Researcher: The target is a putative HTH-type transcriptional regulator from Actinomycetes, possibly just one domain of it: MRSLTAIASALGTSAQALMAAAEANVPLVEPVSVVRHDTVAVDSPGGSVRSLVRGARAMLPSEYTGAPASFHDYFQHDGEEFVYVVSGRIEVDVDGVLHTVAAGESVYYAGGVRHRWRGLDGEQVRLVVVQQNA

The starting design is a 64-residue minibinder: MIEERDKILSKILNEAMKKNPDISPGGALQLLRIAAFLQVVIEDEETFEEEARKVIEAAAEALQ

Modelled complex:
Amino acid sequence: MRSLTAIASALGTSAQALMAAAEANVPLVEPVSVVRHDTVAVDSPGGSVRSLVRGARAMLPSEYTGAPASFHDYFQHDGEEFVYVVSGRIEVDVDGVLHTVAAGESVYYAGGVRHRWRGLDGEQVRLVVVQQNA
Amino acid sequence: MIEERDKILSKILNEAMKKNPDISPGGALQLLRIAAFLQVVIEDEETFEEEARKVIEAAAEALQ
């Protein structure tokens, strides 16, 4: 996994602004945030993911709709992560150990632990993922 | 202004995913996190889209 510093270095001028913001700890914009149906979203393998909060917060909840049938490369980040399965089933690979997680179940892993998941039942998968903003 | 930034960021993110189809679901979420930072740290509305695009495109290339 690549660091924010490596990304910022690729962009020169933007790197200075990004580094200053990261070091200054971005403050919360408002204490209450209600997200309805529209937020920043992006297509992802097997579906899409959208943020469930606006701005940079201590907790970063997101919603995946769909999941790929095959694993992609491992992902790794400093913050801890919590995954709750709203519907469908996933297989989660946490540092090489596989876990089947079904609707109503969850999995947690500490920061720095490599992970990846895949969907087991097609496009029925829906996940809530909360990452610690580390 | 915030709603307008959401639309700009979503457009940029989806374009980046199309250009970099090997990005994992975790990578897509990482791009979303980067977009969240950019939304707060870029102060100039007139340069917002240009600056955000540069960062997100570089991040996507690094993540694939």

Where does it sit?

Modeller: Binder helix 1 lies along the target strand around Val42. Helix 2 crosses the target's Val49 and Tyr64 and reaches its loop residues His72 and Phe75, while helix 3 meets Ile7 and Leu11 on a target helix. These structures, and every effect on binding, come from computation rather than measurement. Each mutant is compared with the reference, the best design up to that point.

Researcher: What does L29I+V55Y do?

Modeller: It is expected to hurt. Binder Leu29 rests on target Tyr64, and binder Val55 on target Leu11. The mutant has no reliable placement, so I can only infer that branching near the backbone at 29, or a bulky ring at 55, spoils the fit.

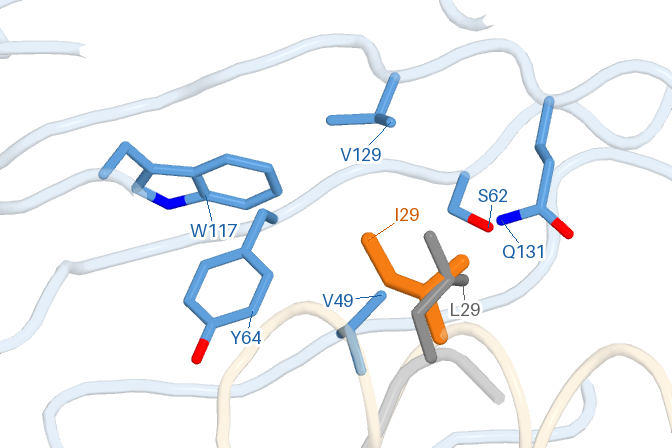
L29I near target Tyr64 and Trp117, with the old side chain gray, the new one orange and target residues blue. Each close-up shows one of several predicted models, with close polar atoms joined by dashes; the text follows the consensus of the predictions, so the two can differ.

Researcher: And A36N+V40E, in helix 2?

Modeller: It ranks higher and becomes the reference. Binder Ala36 hardly reaches the target, whereas Asn36 hydrogen-bonds to target Ser51 and lies against Gly55. Binder position 40 trades target Val26 for Pro27, Gly55 and Ala56, with a hydrogen bond to the Ala56 backbone. Both replacements plausibly satisfy exposed polar groups, and neither can take sole credit.

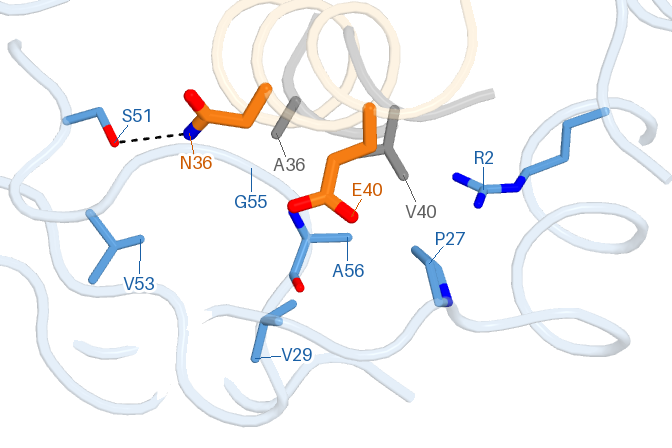
A36N+V40E with target Pro27, Ser51, Gly55 and Ala56.

Researcher: How does S24D+I34V compare?

Modeller: It ranks about the same, so the reference stays. Binder Asp24 meets target His72 as serine does, and binder Val34 only grazes target Ile7. Elsewhere, new hydrogen bonds to the target backbone may offset some lost packing.

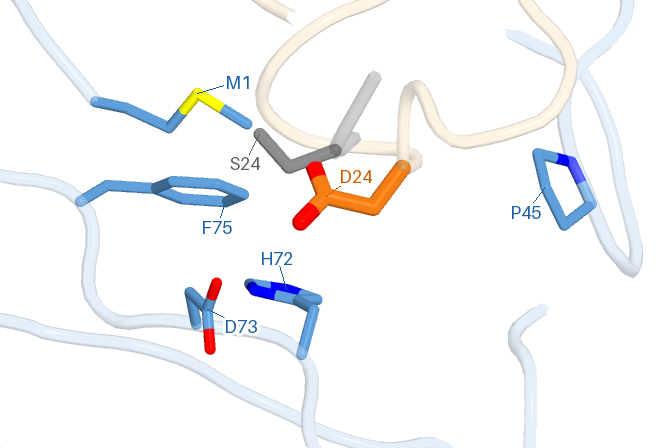
S24D beside target His72, Asp73 and Phe75.

Researcher: What about F37I+Q39A?

Modeller: The predicted effect is neutral. Binder Ile37 keeps the phenylalanine's contact with target Ala22 and adds Met19, while binder Ala39 gives up the glutamine's hydrogen bond to target Arg54. Neither the ring nor that bond appears essential.

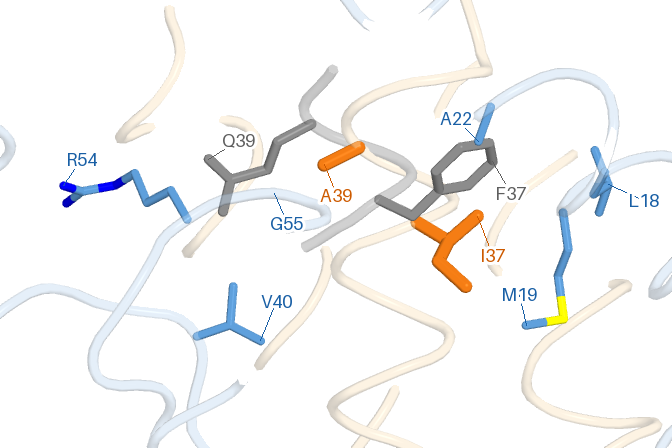
F37I+Q39A with target Met19, Ala22 and Arg54.

Researcher: And P25D+L32F?

Modeller: It is expected to be a much weaker binder, and its position is uncertain. In the reference, Pro25 nestles among target Pro45, Tyr64, Pro68 and His72, and binder Leu32 covers target Val40 and Val49 through Ser51. A charge in that largely nonpolar niche could be costly, as could a rigid ring against the strand.

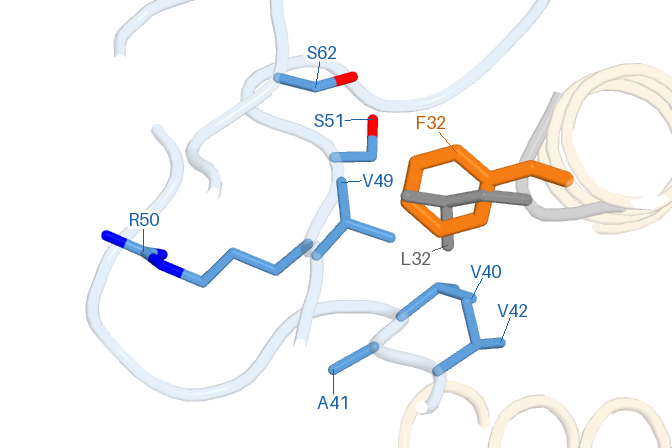
L32F with target Val40, Val49, Arg50 and Ser51.

Researcher: What happens with L9I+F37I?

Modeller: The ranking hardly moves. Binder Ile9 still touches target Val40, and binder Ile37 still touches target Ala22. Some contacts shift elsewhere, but both positions seem to accept another hydrophobic shape.

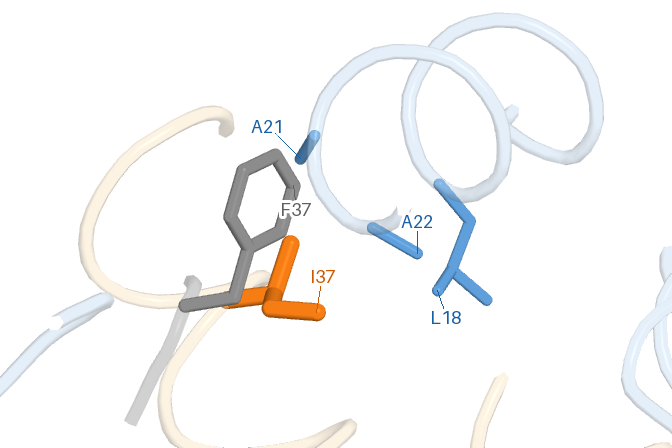
F37I beside target Leu18, Ala21 and Ala22.

Researcher: How about G27N+A28S, early in helix 2?

Modeller: The predicted effect is negative. Binder Gly27 skims target Phe75, and binder Ala28 sits against target Ser44. No dependable arrangement emerges for the mutant, though asparagine might crowd the space glycine leaves, or these polar groups might be buried without partners.

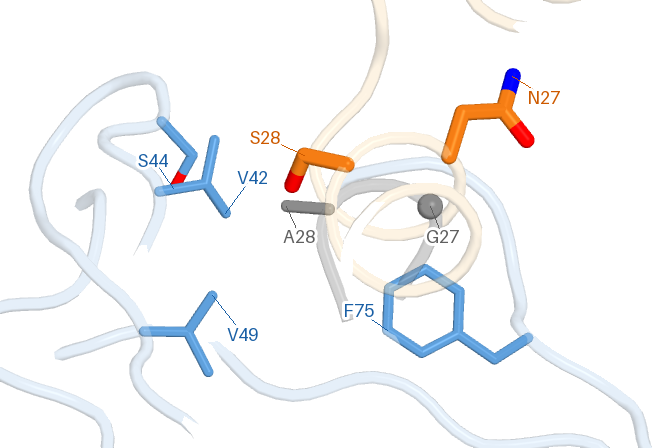
G27N+A28S with target Val42, Ser44, Val49 and Phe75.

Researcher: And N36W+V41K?

Modeller: It ranks far lower, with no trustworthy placement. The mutant removes the binder Asn36 amide that bonds to target Ser51, and tryptophan may be too large beside target Gly55. Binder Val41 has no lasting contact in the reference, but a new charge there could share the blame.

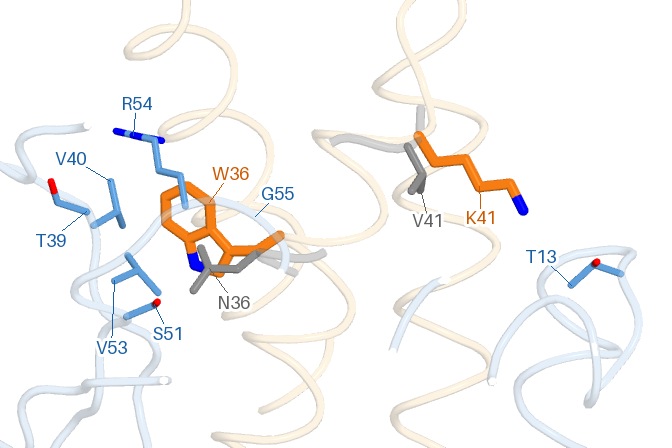
N36W+V41K with target Thr13, Ser51 and Gly55.

Researcher: What does Q39E+I42L give?

Modeller: Little change is expected. Binder position 39 exchanges a hydrogen bond to target Arg54 for one to the Gly55 backbone, perhaps an even trade. Binder position 42, in a loop, makes no consistent contact with either side chain.

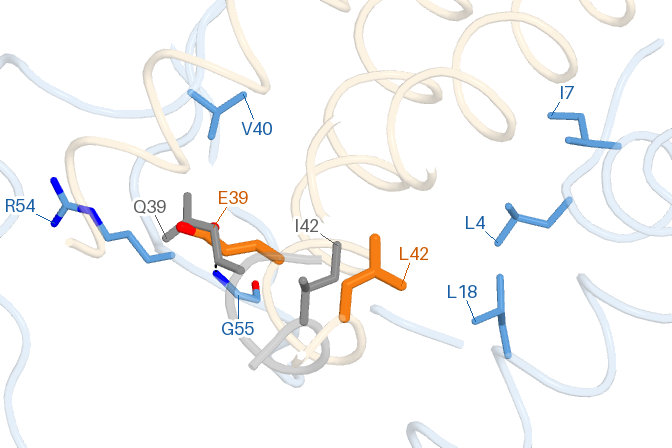
Q39E+I42L with target Leu18, Arg54 and Gly55.

Researcher: And A28R+Q39N?

Modeller: That is expected to hurt badly. Binder Ala28 lies close against target Ser44, where a long, charged arginine may be hard to accommodate. Shortening binder Gln39 could also break its bond to target Arg54. Both ideas are tentative, since the mutant cannot be placed with confidence.

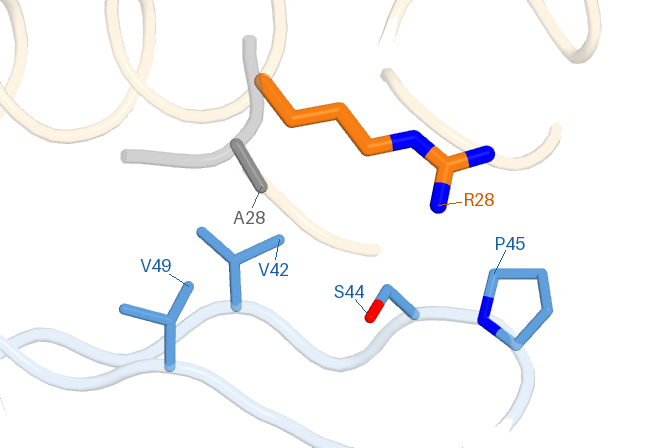
A28R among target Val42, Ser44, Pro45 and Val49.

Researcher: How does P25A+A28G fare?

Modeller: It ranks lower. Binder Ala25 touches target Pro45 and Phe75 but loses the proline's contacts with Tyr64, Pro68 and His72. Binder Gly28 leaves target Ser44 and only brushes Val42. The binder's Met17, Ser24 and Leu29 lose packing too, suggesting that trimming these side chains loosens the whole region.

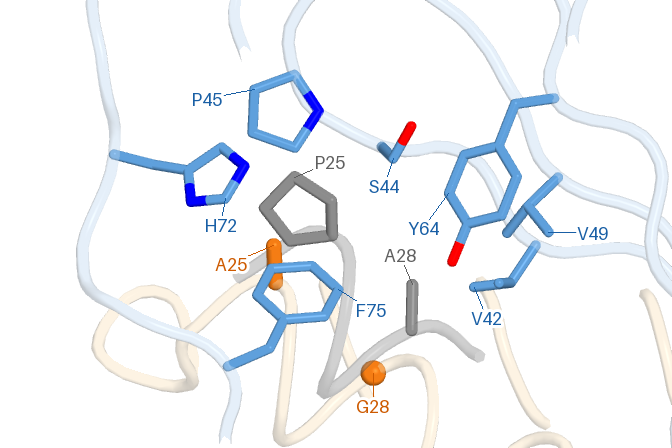
P25A+A28G with target Ser44, Pro45, Tyr64 and His72.

Researcher: What about L32F+Q39H?

Modeller: It is expected to be a weaker binder, and no clear pose emerges. At stake are binder Leu32's fit against target Val49 and its neighbours, and binder Gln39's bond to target Arg54. Both mutants containing Phe32 rank lower, while position 39 tolerates alanine and glutamate, so I suspect the phenylalanine, although it never appears alone.

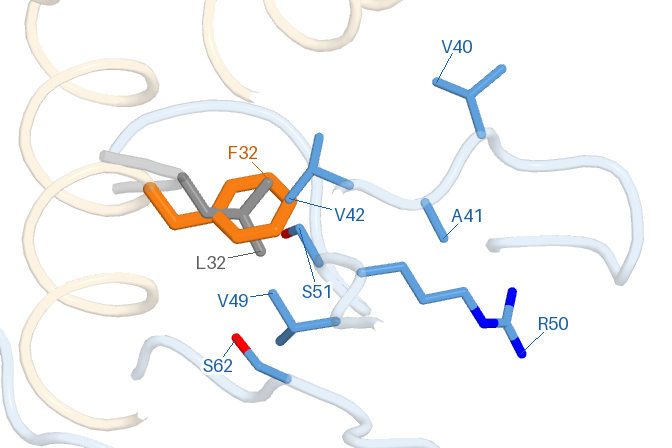
L32F beside target Val40, Val42, Val49 and Ser51.

Researcher: And L13W+I34K?

Modeller: Its predicted effect is negative. Binder Trp13 keeps the leucine's contact with target Val42 and adds a hydrogen bond to the Asp43 backbone, while binder position 34 still has no steady partner. However, the binder shifts, and the start of helix 1 loses packing against target Thr39, Val40 and Arg54. Making room for the large ring may cost more than the new bond returns.

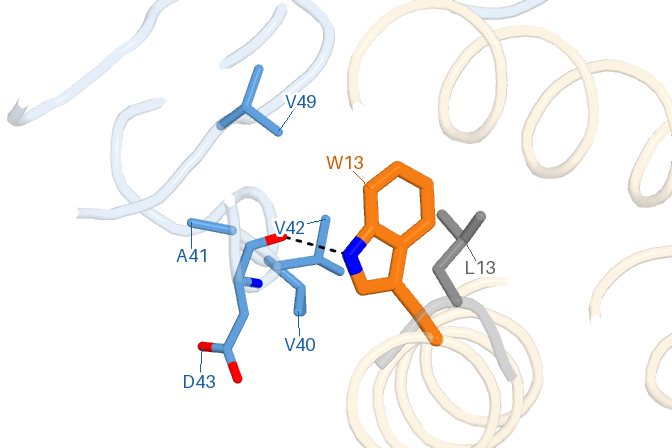
L13W against target Val42 and Asp43.

Researcher: What does S10T+Q30E do?

Modeller: It ranks roughly level with the reference. Binder Thr10 retains a hydroxyl and the hydrogen bond to the backbone of target Ala41. Binder Glu30, shaped much like glutamine, still leans on target Phe75. Contacts lost elsewhere, with target Val42 and Gln131, have little apparent effect.

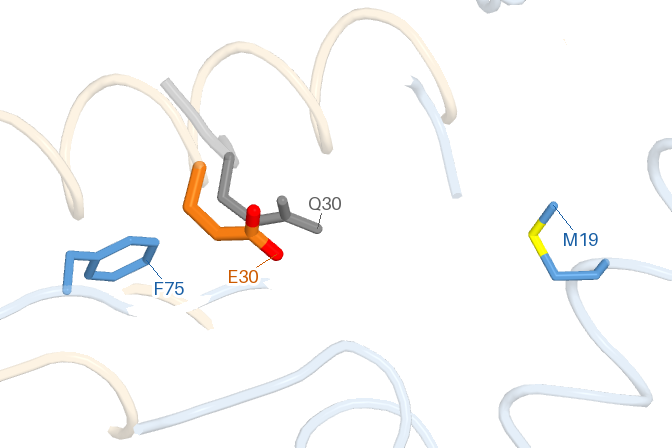
Q30E with target Met19 and Phe75.

Researcher: How about A28M+F37T?

Modeller: It is expected to help, and it becomes the reference. Where binder Ala28 touches only target Ser44, methionine also reaches Val42, Val49 and Tyr64. Binder position 37 moves from target Ala22 to Met19, and the binder's Pro25 and Leu29 give up some contacts. A flexible, nonpolar chain at 28 may fill space that glycine, serine and arginine suit poorly, but its effect is not separated from that of Thr37.

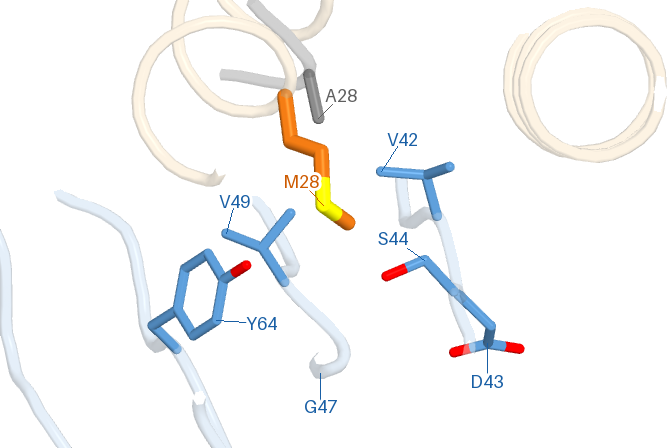
A28M among target Val42, Ser44, Val49 and Tyr64.

Researcher: And D6S+E40V?

Modeller: It ranks higher and is carried forward as the reference. Binder Ser6 keeps contact with target Thr39 but loses the aspartate's packing on target Val40 and its salt bridge to Arg54. Binder position 40 returns to valine, holding target Gly55 and releasing Ala56. These contacts do not explain the gain, although removing charges can lower the cost of shedding water at an interface.

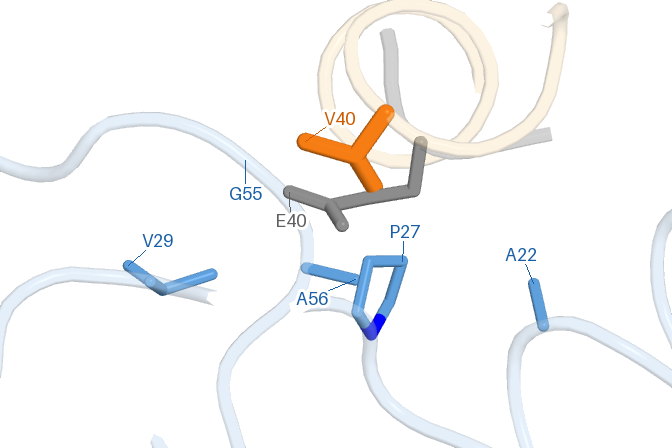
E40V near target Pro27, Gly55 and Ala56.

Researcher: What about L13A+Q30F?

Modeller: The predicted effect is strongly negative. Binder Ala13 scarcely reaches target Val42, and binder position 30 leaves target Ile7 and Phe75 for Ala15, Gln16 and Met19. The pose moves, separating binder Ser24 from target His72, and binder Pro25 from target Tyr64 and Pro68. Losing the leucine's support, adding the ring, or both could drive that shift.

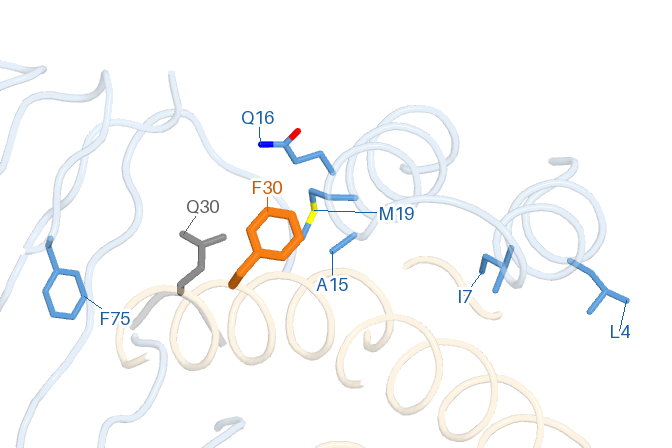
Q30F with target Ile7, Ala15, Gln16, Met19 and Phe75.

Researcher: Which design is best overall?

Modeller: The one carrying D6S+A28M+A36N+F37T, with binder position 40 back at its original valine. It ranks far higher than the start, and its interface is predicted with confidence. Its sequence is: MIEERSKILSKILNEAMKKNPDISPGGMLQLLRIANTLQVVIEDEETFEEEARKVIEAAAEALQ

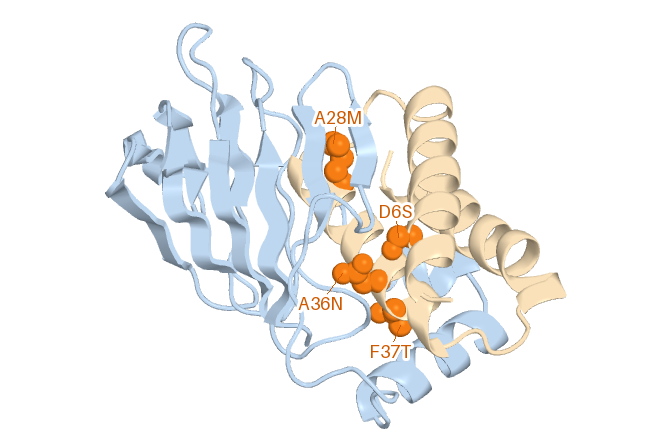
The whole final complex, with the target pale blue, the binder pale orange and side chains that differ from the start as orange spheres.

Researcher: So what does this target want from a binder?

Modeller: The predictions favor aliphatic packing along its strands, flanked by hydrogen bonds. On helix 1, binder Leu9, Leu13 and Met17 cover target Val40 and Val42, while binder Ser10 and Asn14 bond to the strand's backbone. On helix 2, they favor proline at 25 against target Tyr64 and His72, flexible methionine at 28 and leucine at 32 over target Val49, and a small amide at 36 for target Ser51. Binder Leu29 and Arg33 extend that face, and helix 3 offers nonpolar side chains to target Ile7 and Leu11.

Binder positions 37, 39 and 40 accept several kinds of side chain, and the salt bridge from position 6 appears dispensable. The predictions argue against large aromatic rings at binder positions 13, 30, 32, 36 and 55, charges at 25 and 28, and smaller side chains at 13, 25 and 28. Because the replacements come in pairs, each of these single-position preferences remains an inference.